# Fitting a nanobody to an AbiEii/AbiGii family protein

How does a binder grip a surface where a few greasy side chains lie among many polar and charged ones? Here a target helix mixes L81 and L84 with R74, Q78, S85, K88 and R89, beside a strand running from E95 to E101. Covering leucines sheds water favorably, but burying their polar neighbors is costly unless they find partners.

The target is a nucleotidyl transferase of the AbiEii/AbiGii toxin family from the Microgenomates group, possibly a single domain of it. All structures and outcomes here come from computation, and none from measurement.

Target sequence: MIVQDQIRQLARKYQTTELNIRREYFQHLFLSYFYQQPQSQSVYFKGGTALKILYHSPRFSEDLDFSATDKDIREIEQAILSTLSEIKREGIEVELSEAKETSGGYLAIVNFGPSGYLVGTQLHISLREGEKRGEVVSVVNDFIPSYSLIQLSRDQLVGEKVKALLTRKKPP

Starting nanobody, the first lead: QVQLVESGGGLVQAGGSLRLSCAASGSTSSIKNMGWYRQAPGKQRELVAAIVNADFILYADSVKGRFTLSRDNAKNTVYLQMNSLKPEDTAVYYCNVFDDGNYWGQGTQVTVSS

The two are predicted to dock like this:
């Protein structure tokens, strides 16, 4: 488990808040445990946090976004539950405040942190028909030991960012 | 290779109580994840309560404070005590195990009359 001194050092290193460091620590823990679950094989990590973690985009992102193909949403929910249980066993308080199907997928809202100071993050899963491809990657990071995850393929990940039609930003 | 048997469903008036049981048999030595889902007519199956990794218990917001999940580890059985039942609790309740495989019971009907 990350300690306060490490949080402070990382906040200085990345010129950001301790809140952002705590959130990214949880994001790494979640990804590490989630991709150990059998149900994760067709669930592809994407979005702003993927750009931050995998391609070193300078912006901290609050959410974890995924695309899933041909998957029963109940099985993905069960993988999320197992993941949260493993994080709790590390001594982190974890609460699930939302867990619901949406018109295009699934939303979970997770609160984490020391008791009495919980911080929220959103898990968004898009269920999409069509050709989505995953790529297995290793994540080397400053927060936890290196782990593997499955990202949305690089070309599809970049393509989704471009199509968002928001302020366009290249990863560094 | 896991079989699940639900019992305890039935008809009850609003405000009443029911206790559901789910007994697991077969290859049960590694079961850590057991719980209950429900499905009302025309709706998606939804989580009600689960015990995860043998001791982490979660409840849907709609049932917190009214339902209590417990487990008898010696019997590989989970119980769902349902108090203060409401008509919107009417559904087929399914027992679930999600460890090395994902196993479902046949379901037990719970009907809450107003």
């Amino acid at each position: 488990m990350i300690v306060q001194d490490q949080i402070r050092q990382l906040a200085r290193k990345y010129q950001t808040t301790e809140l952002n460091i705590r959130r990214e620590y949880f994001q790494h823990l979640f990804l590490s445990y989630f991709y150990q679950q059998p149900q994760s094989q067709s669930v592809y990590f994407k979005g702003g946090t993927a750009l931050k973690i995998l391609y070193h985009s300078p912006r901290f992102s609050e959410d974890l976004d995924f695309s899933a193909t041909d998957k029963d949403i109940r099985e993905i929910e069960q993988a999320i539950l197992s993941t949260l249980s493993e994080i709790k066993r590390e001594g982190i308080e974890v609460e699930l405040s939302e867990a619901k199907e949406t018109s295009g997928g699934y939303l979970a809202i997770v609160n984490f942190g020391p008791s009495g100071y919980l911080v929220g993050t959103q898990l968004h899963i898009s269920l999409r028909e069509g050709e989505k491809r995953g790529e297995v990657v290793s994540v080397v990071n400053d927060f936890i030991p290196s782990y593997s995850l499955i990202q949305l393929s690089r070309d599809q990940l970049v393509g989704e960012k471009v199509k968002a039609l928001l302020t366009r930003k290249k990863p560094p | 290779q896991v079989q699940l048997v639900e019992s305890g469903g039935g008809l009850v008036q609003a405000g009443g109580s029911l206790r559901l049981s789910c007994a697991a048999s077969g290859s049960t030595s590694s079961i850590k994840n057991m719980g209950w889902y429900r499905q009302a007519p025309g709706k998606q199956r939804e989580l009600v309560a689960a015990i995860v990794n043998a001791d982490f218990i979660l409840y849907a917001d709609s049932v917190k404070g009214r339902f209590t999940l417990s487990r008898d580890n010696a019997k590989n059985t989970v119980y769902l005590q349902m108090n203060s039942l409401k008509p919107e609790d009417t559904a087929v309740y399914y027992c679930n195990v999600f460890d090395d495989g994902n196993y479902w019971g046949q379901g037990t009907q719970v009907t809450v009359s107003s």

Numbering is sequential along each chain and follows no antibody scheme. All changes are in the binder, and each variant is built on the current lead and compared with it.

## Variant 1: N33Y, F56D, L58A

Binder N33 in CDR1 has no steady partner. In CDR2, F56 rests against target L84, S85 and K88, and L58 against target L81. What happens when all three change?

Result: The combination is expected to hurt greatly. No reliable pose emerges, perhaps because the target's leucines lose hydrophobic cover and face a new charge.

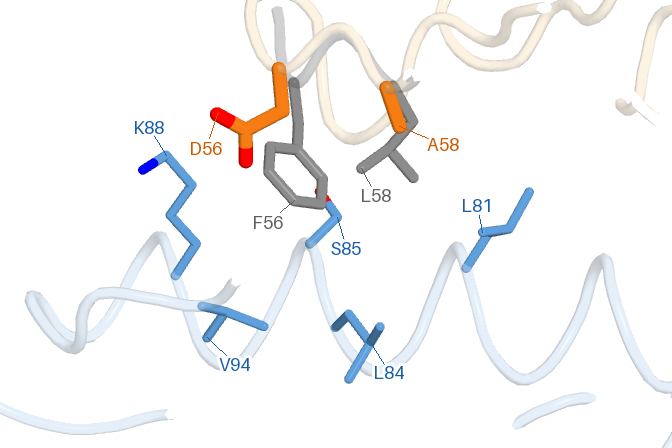
F56D and L58A, laid onto the earlier pose near target L81, L84 and K88, with old side chains gray, new ones orange and target residues blue. Throughout, dashed lines are the polar contacts of just the one model drawn; the discussion ignores those that don't recur across predictions.

## Variant 2: F56T, I57L

Binder F56 lies across target L84, S85 and K88, while I57 makes no lasting contact. How do threonine and leucine compare?

Result: This is a far better predicted binder and becomes the current lead. T56 hydrogen-bonds to target S85, and L57 grazes target K88. Binder Q44, R45 and E46 gain contacts along target K100 to T102, including a backbone hydrogen bond. The smaller side chain may let the framework settle there, though neither change is tested alone.

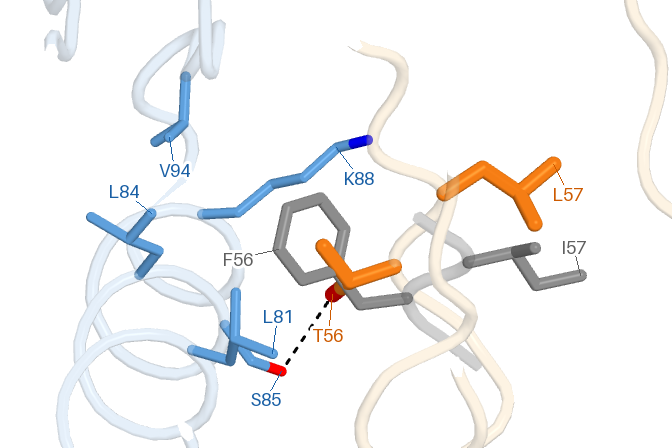
F56T and I57L beside target L84, S85 and K88.

## Variant 3: T56F, L57I, D99N

Binder T56 bonds to target S85, L57 brushes target K88, and D99 in CDR3 has no steady contact. What if the first two revert and D99 loses its charge?

Result: The variant underperforms badly in silico. F56 regains its old packing, and N99 skims target Q78. Binder L58 and D61 lose their contacts with target L96 and S97, suggesting a looser hold on the strand.

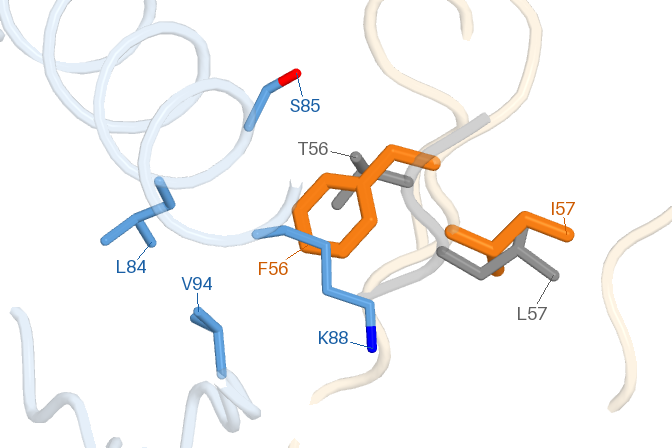
T56F and L57I near target L84, S85 and K88.

## Variant 4: D55S, N102M

Binder D55 in CDR2 forms a salt bridge with target R89, and N102 in CDR3 hydrogen-bonds to target Q78. What do serine and methionine do here?

Result: The pair is computed to be strongly unfavorable, and no dependable pose is found. Removing a charge pair and a hydrogen bond together is a plausible cause.

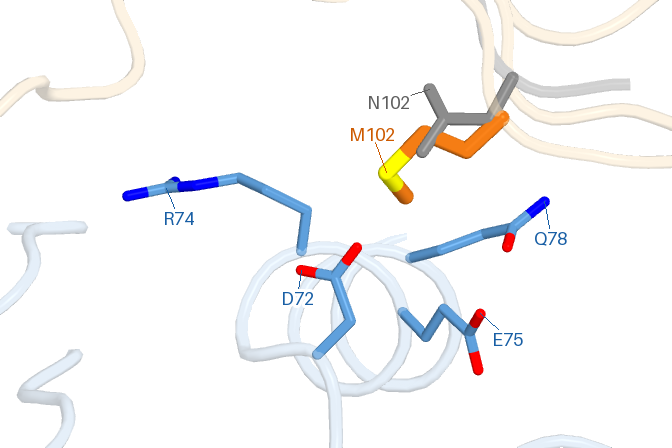
N102M near target D72, R74, E75 and Q78.

## Variant 5: T56Y, F98Y, N102L

Binder T56 and N102 bond to target S85 and Q78 respectively, while F98 in CDR3 leans on target Q78 and L81. How do larger side chains fare?

Result: This is a much poorer predicted binder. Y56 covers target L84, S85 and K88, Y98 bonds to target Q39, and L102 meets target R74. The framework contacts gained in variant 2 disappear, which may outweigh these additions.

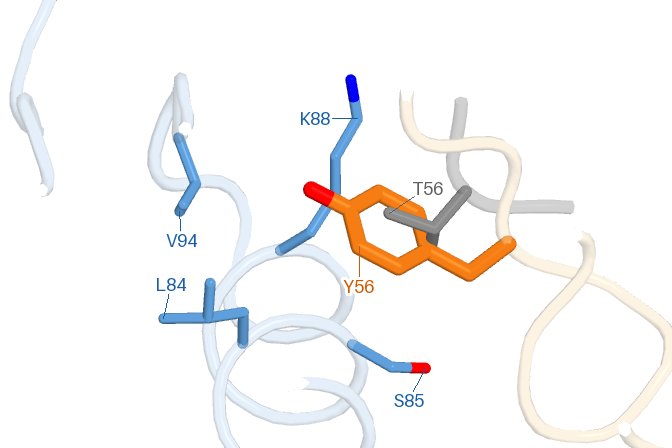
T56Y beside target L84, S85 and K88.

## Variant 6: D55Y, Y59L, F98K

Binder D55 pairs with target R89, Y59 in CDR2 just reaches target L96, and F98 sits on target Q78 and L81. What follows from replacing them?

Result: The changes are expected to hurt severely, and the binder cannot be placed with confidence. Tyrosine cannot make the salt bridge, and lysine probably suits the leucine surface poorly.

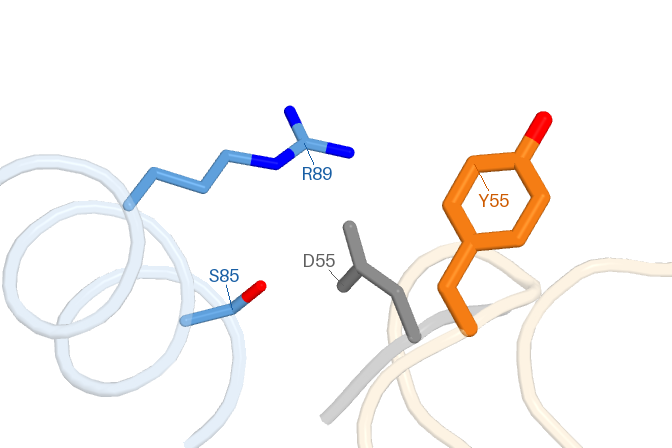
D55Y, laid onto the earlier pose near target S85 and R89.

## Variant 7: D55W, Y59D, N102S

Binder D55 holds target R89, Y59 grazes target L96, and N102 bonds to target Q78. How does this trio of replacements compare?

Result: It underperforms in silico by a wide margin. W55 lies against target S85, K88 and R89, while D59 skims the strand and S102 hardly reaches target Q78. Added packing apparently fails to repay the lost polar bonds, including the backbone link from binder R45 to target E101.

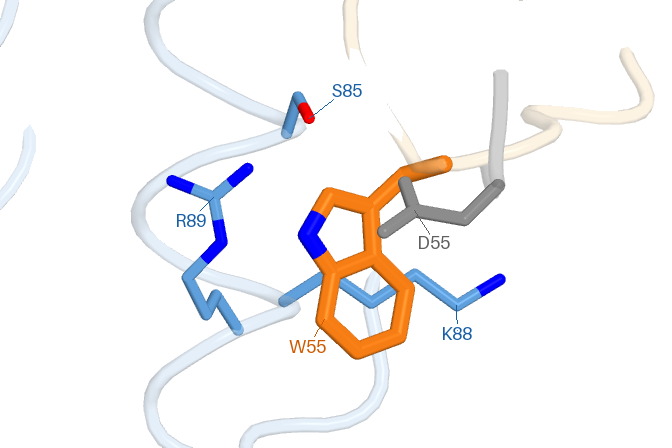
D55W against target S85, K88 and R89.

## Variant 8: T56F, Y59N

Binder T56 bonds to target S85, and Y59 lightly touches target L96. What if the ring at 56 returns while the one at 59 goes?

Result: The exchange is computed to be unfavorable. F56 spreads from target L84 to V94, and N59 still only brushes target L96. Binder R45 and D61 lose backbone bonds to target E101 and S97, a possible reason for the decline.

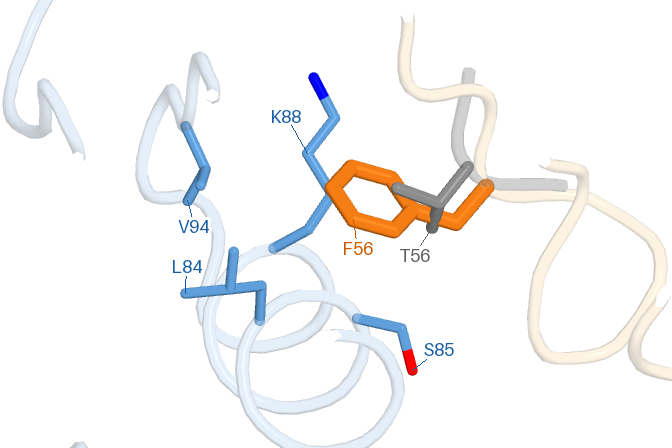
T56F near target L84, S85, K88 and V94.

## Variant 9: D55H, L57R, F98N

Binder D55 pairs with target R89, L57 grazes target K88, and F98 covers target Q78 and L81. What do these polar replacements bring?

Result: The variant is a poorer predicted binder and docks differently. H55 and R57 find no steady partners, while N98 bonds to the backbone of target P38. Losing anchors at both ends of the helix may explain the move.

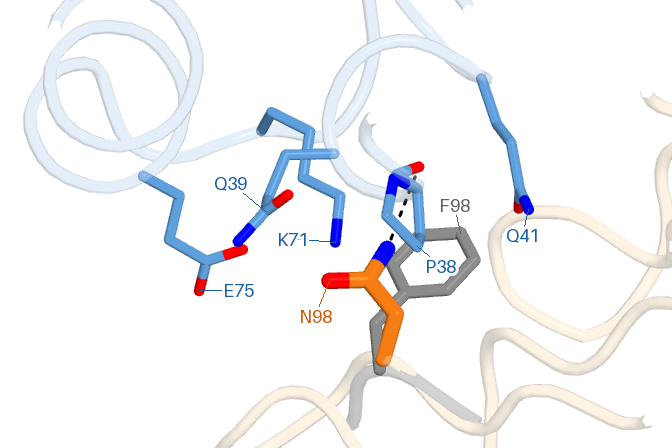
F98N near target P38 and Q39, with the old binder laid onto the new pose.

## Variant 10: N53D, T56F, F98L

Binder N53 in CDR2 and T56 both bond to target S85, and N53 also touches target R89. F98 rests on target Q78 and L81. How does this set perform?

Result: It is expected to hurt. D53 keeps the bond and adds a salt bridge to target R89, and F56 packs broadly. However, L98 retains only target L81, and framework contacts with target K100 and T102 vanish, possibly outweighing the gains.

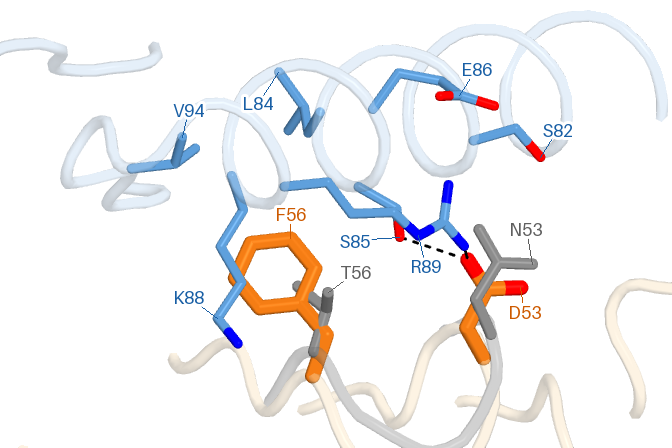
N53D and T56F near target L84, S85, K88 and R89.

## Variant 11: V52I, L58I

In CDR2, binder V52 touches target L81 and S85, and L58 touches target L96. What difference do two isoleucines make?

Result: The pair is computed to be highly unfavorable. I52 keeps the same partners and I58 adds target L81 and L84, but the framework lets go of target K100 to T102. Even conservative changes may alter how the whole binder sits.

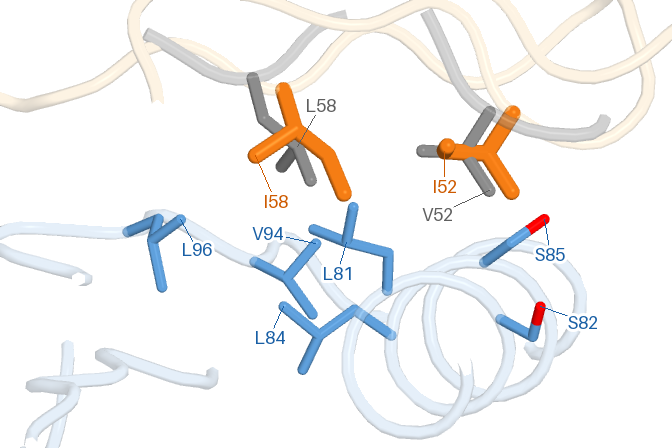
V52I and L58I near target L81, L84, S85 and L96.

## Variant 12: L58Y, Y59I, F98Y

Binder L58 rests on target L96, Y59 just reaches it, and F98 lies on target Q78 and L81. What happens when the aromatic groups are rearranged?

Result: The variant underperforms heavily in silico, and its pose shifts. Y58 extends to target E98 and A99, I59 loses contact, and Y98 keeps only target L81. Bulk at 58 may displace the framework, which again leaves target K100 to T102.

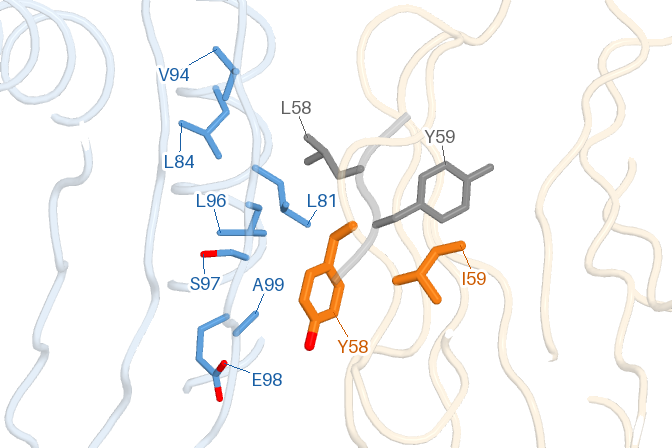
L58Y and Y59I beside target L96, S97, E98 and A99.

## Variant 13: T56F, L57I, D100K

Binder T56 bonds to target S85, L57 brushes target K88, and D100 in CDR3 has no steady partner. What if the first two revert and the charge at 100 flips?

Result: This variant outperforms the current lead in silico and replaces it. F56 packs broadly again, and binder N33 and Y37 gain hydrogen bonds to target Q78 and R74. Only D100K separates this sequence from the start, so it earns the credit for the gain over that design. K100 on the binder makes no steady contact, leaving the mechanism unclear.

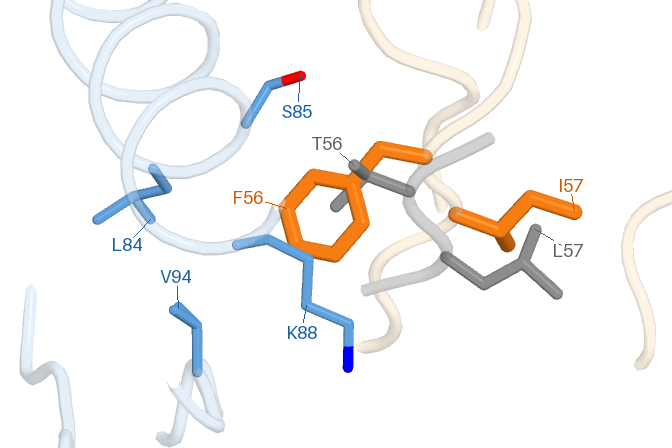
T56F and L57I near target L84, S85, K88 and V94.

## Variant 14: F56T, I57L, Y59I

Binder F56 now covers target L84, S85, K88 and V94, I57 has no steady partner, and Y59 grazes target L96. How do these changes behave alongside D100K?

Result: They are expected to help, and the variant becomes the current lead. T56 bonds to target S85, while L57 and I59 make only glancing contacts. Binder L58 gains packing on target L81, and N53 a backbone bond to target R89, suggesting that CDR2 sits more snugly. The share due to Y59I is unknown.

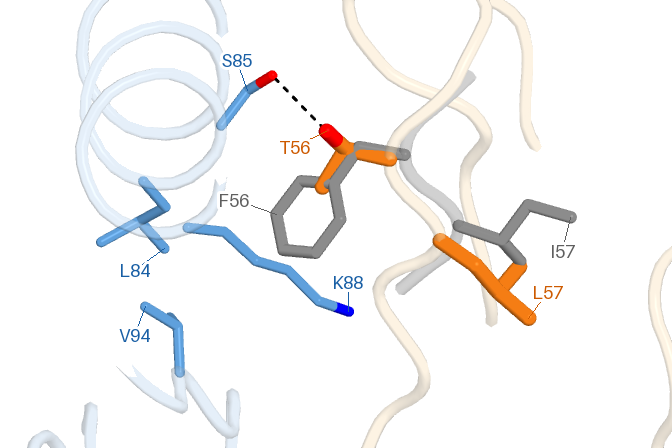
F56T and I57L beside target L84, S85, K88 and V94.

## Variant 15: D55E, L57D, N96E

Binder D55 pairs with target R89, L57 brushes target K88, and N96 in CDR3 bonds to target R74. How do acids fare opposite these basic residues?

Result: The variant is a far poorer predicted binder, with no trustworthy pose. E55 may be too long for the original pairing, or E96 may be repelled by target E77.

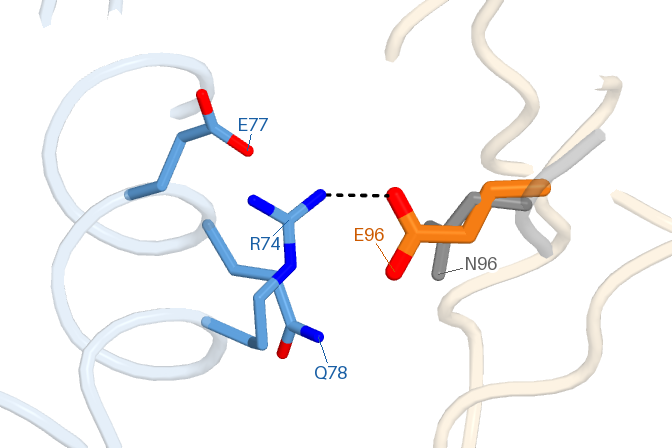
N96E near target R74, E77 and Q78.

## Variant 16: N53F, T56F, N102D

Binder N53 and T56 bond to target S85, while N102 bonds to target D72 and touches target R74. What do two rings and an acid do?

Result: They are computed to be very unfavorable. Both rings pack on the helix, and D102 forms a salt bridge with target R74. The lost hydrogen bonds to target S85 and D72 may matter more.

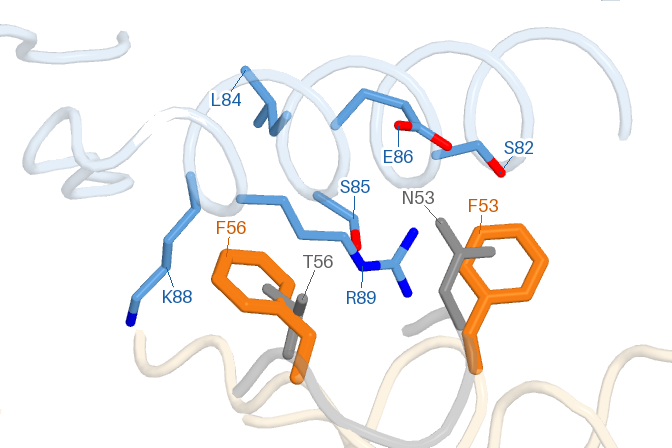
N53F and T56F near target S82, L84, S85 and K88.

## Variant 17: N33P, N96Y, F98H

Binder N33 bonds to target Q78, N96 bonds to target R74, and F98 sits among target Q39, R74, E75 and Q78. What if this whole cluster changes?

Result: The changes are expected to hurt substantially, and the binder adopts another pose. P33 has no steady partner, Y96 meets target P38 and Q41, and H98 keeps only target Q39. The original cluster probably helps hold the binder on the helix.

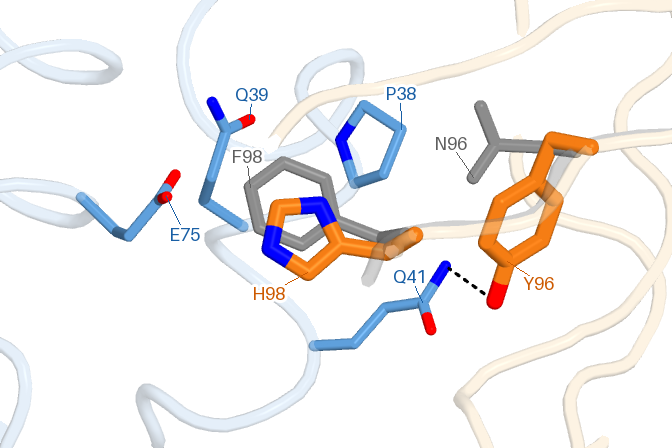
N96Y and F98H near target P38, Q39 and Q41, with the old binder laid onto the new pose.

## The final design

Variant 14 is the best overall, carrying F56T, I57L, Y59I and D100K. It is a far better predicted binder than the start, and its interface is modelled with confidence.

Final sequence: QVQLVESGGGLVQAGGSLRLSCAASGSTSSIKNMGWYRQAPGKQRELVAAIVNADTLLIADSVKGRFTLSRDNAKNTVYLQMNSLKPEDTAVYYCNVFDKGNYWGQGTQVTVSS

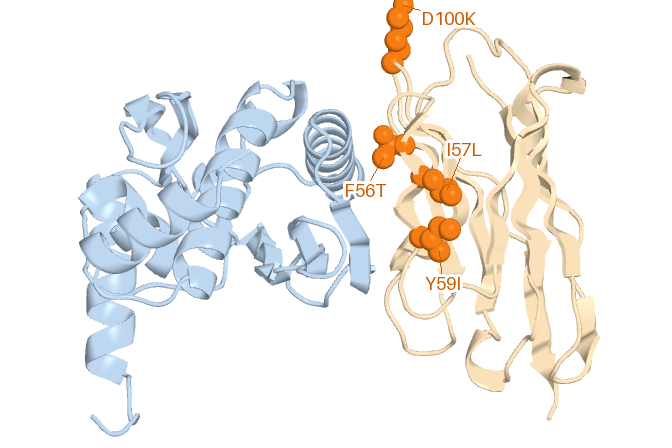
The final complex, with the target pale blue, the binder pale orange and side chains that differ from the start as orange spheres.

## What this target wants

The predictions favor a binder that holds both helix and strand. Since changes come in groups, most preferences at single positions are inferences.

At one end of the helix, they favor binder D55 opposite target R89, with small hydrogen-bonding N53 and T56 at target S85. Phenylalanine at 56 is workable, but every variant replacing D55 fares worse. In the middle, aliphatic binder L47, V52 and L58 cover target L81.

At the other end, the amides of binder N33, N96 and N102 pair with target Q78, R74 and D72 respectively. Binder Y37 bonds to target R74 and E77, and F98 supplies an aromatic face. Lysine is favored over aspartate at binder position 100, despite lacking a steady partner.

Along the strand, binder R45, L47 and D61 make backbone bonds to target E101, A99 and S97, and binder K64 pairs with target E95. The predictions argue against extra bulk or an added salt bridge that comes at the expense of these strand contacts or the hydrogen bonds along the helix.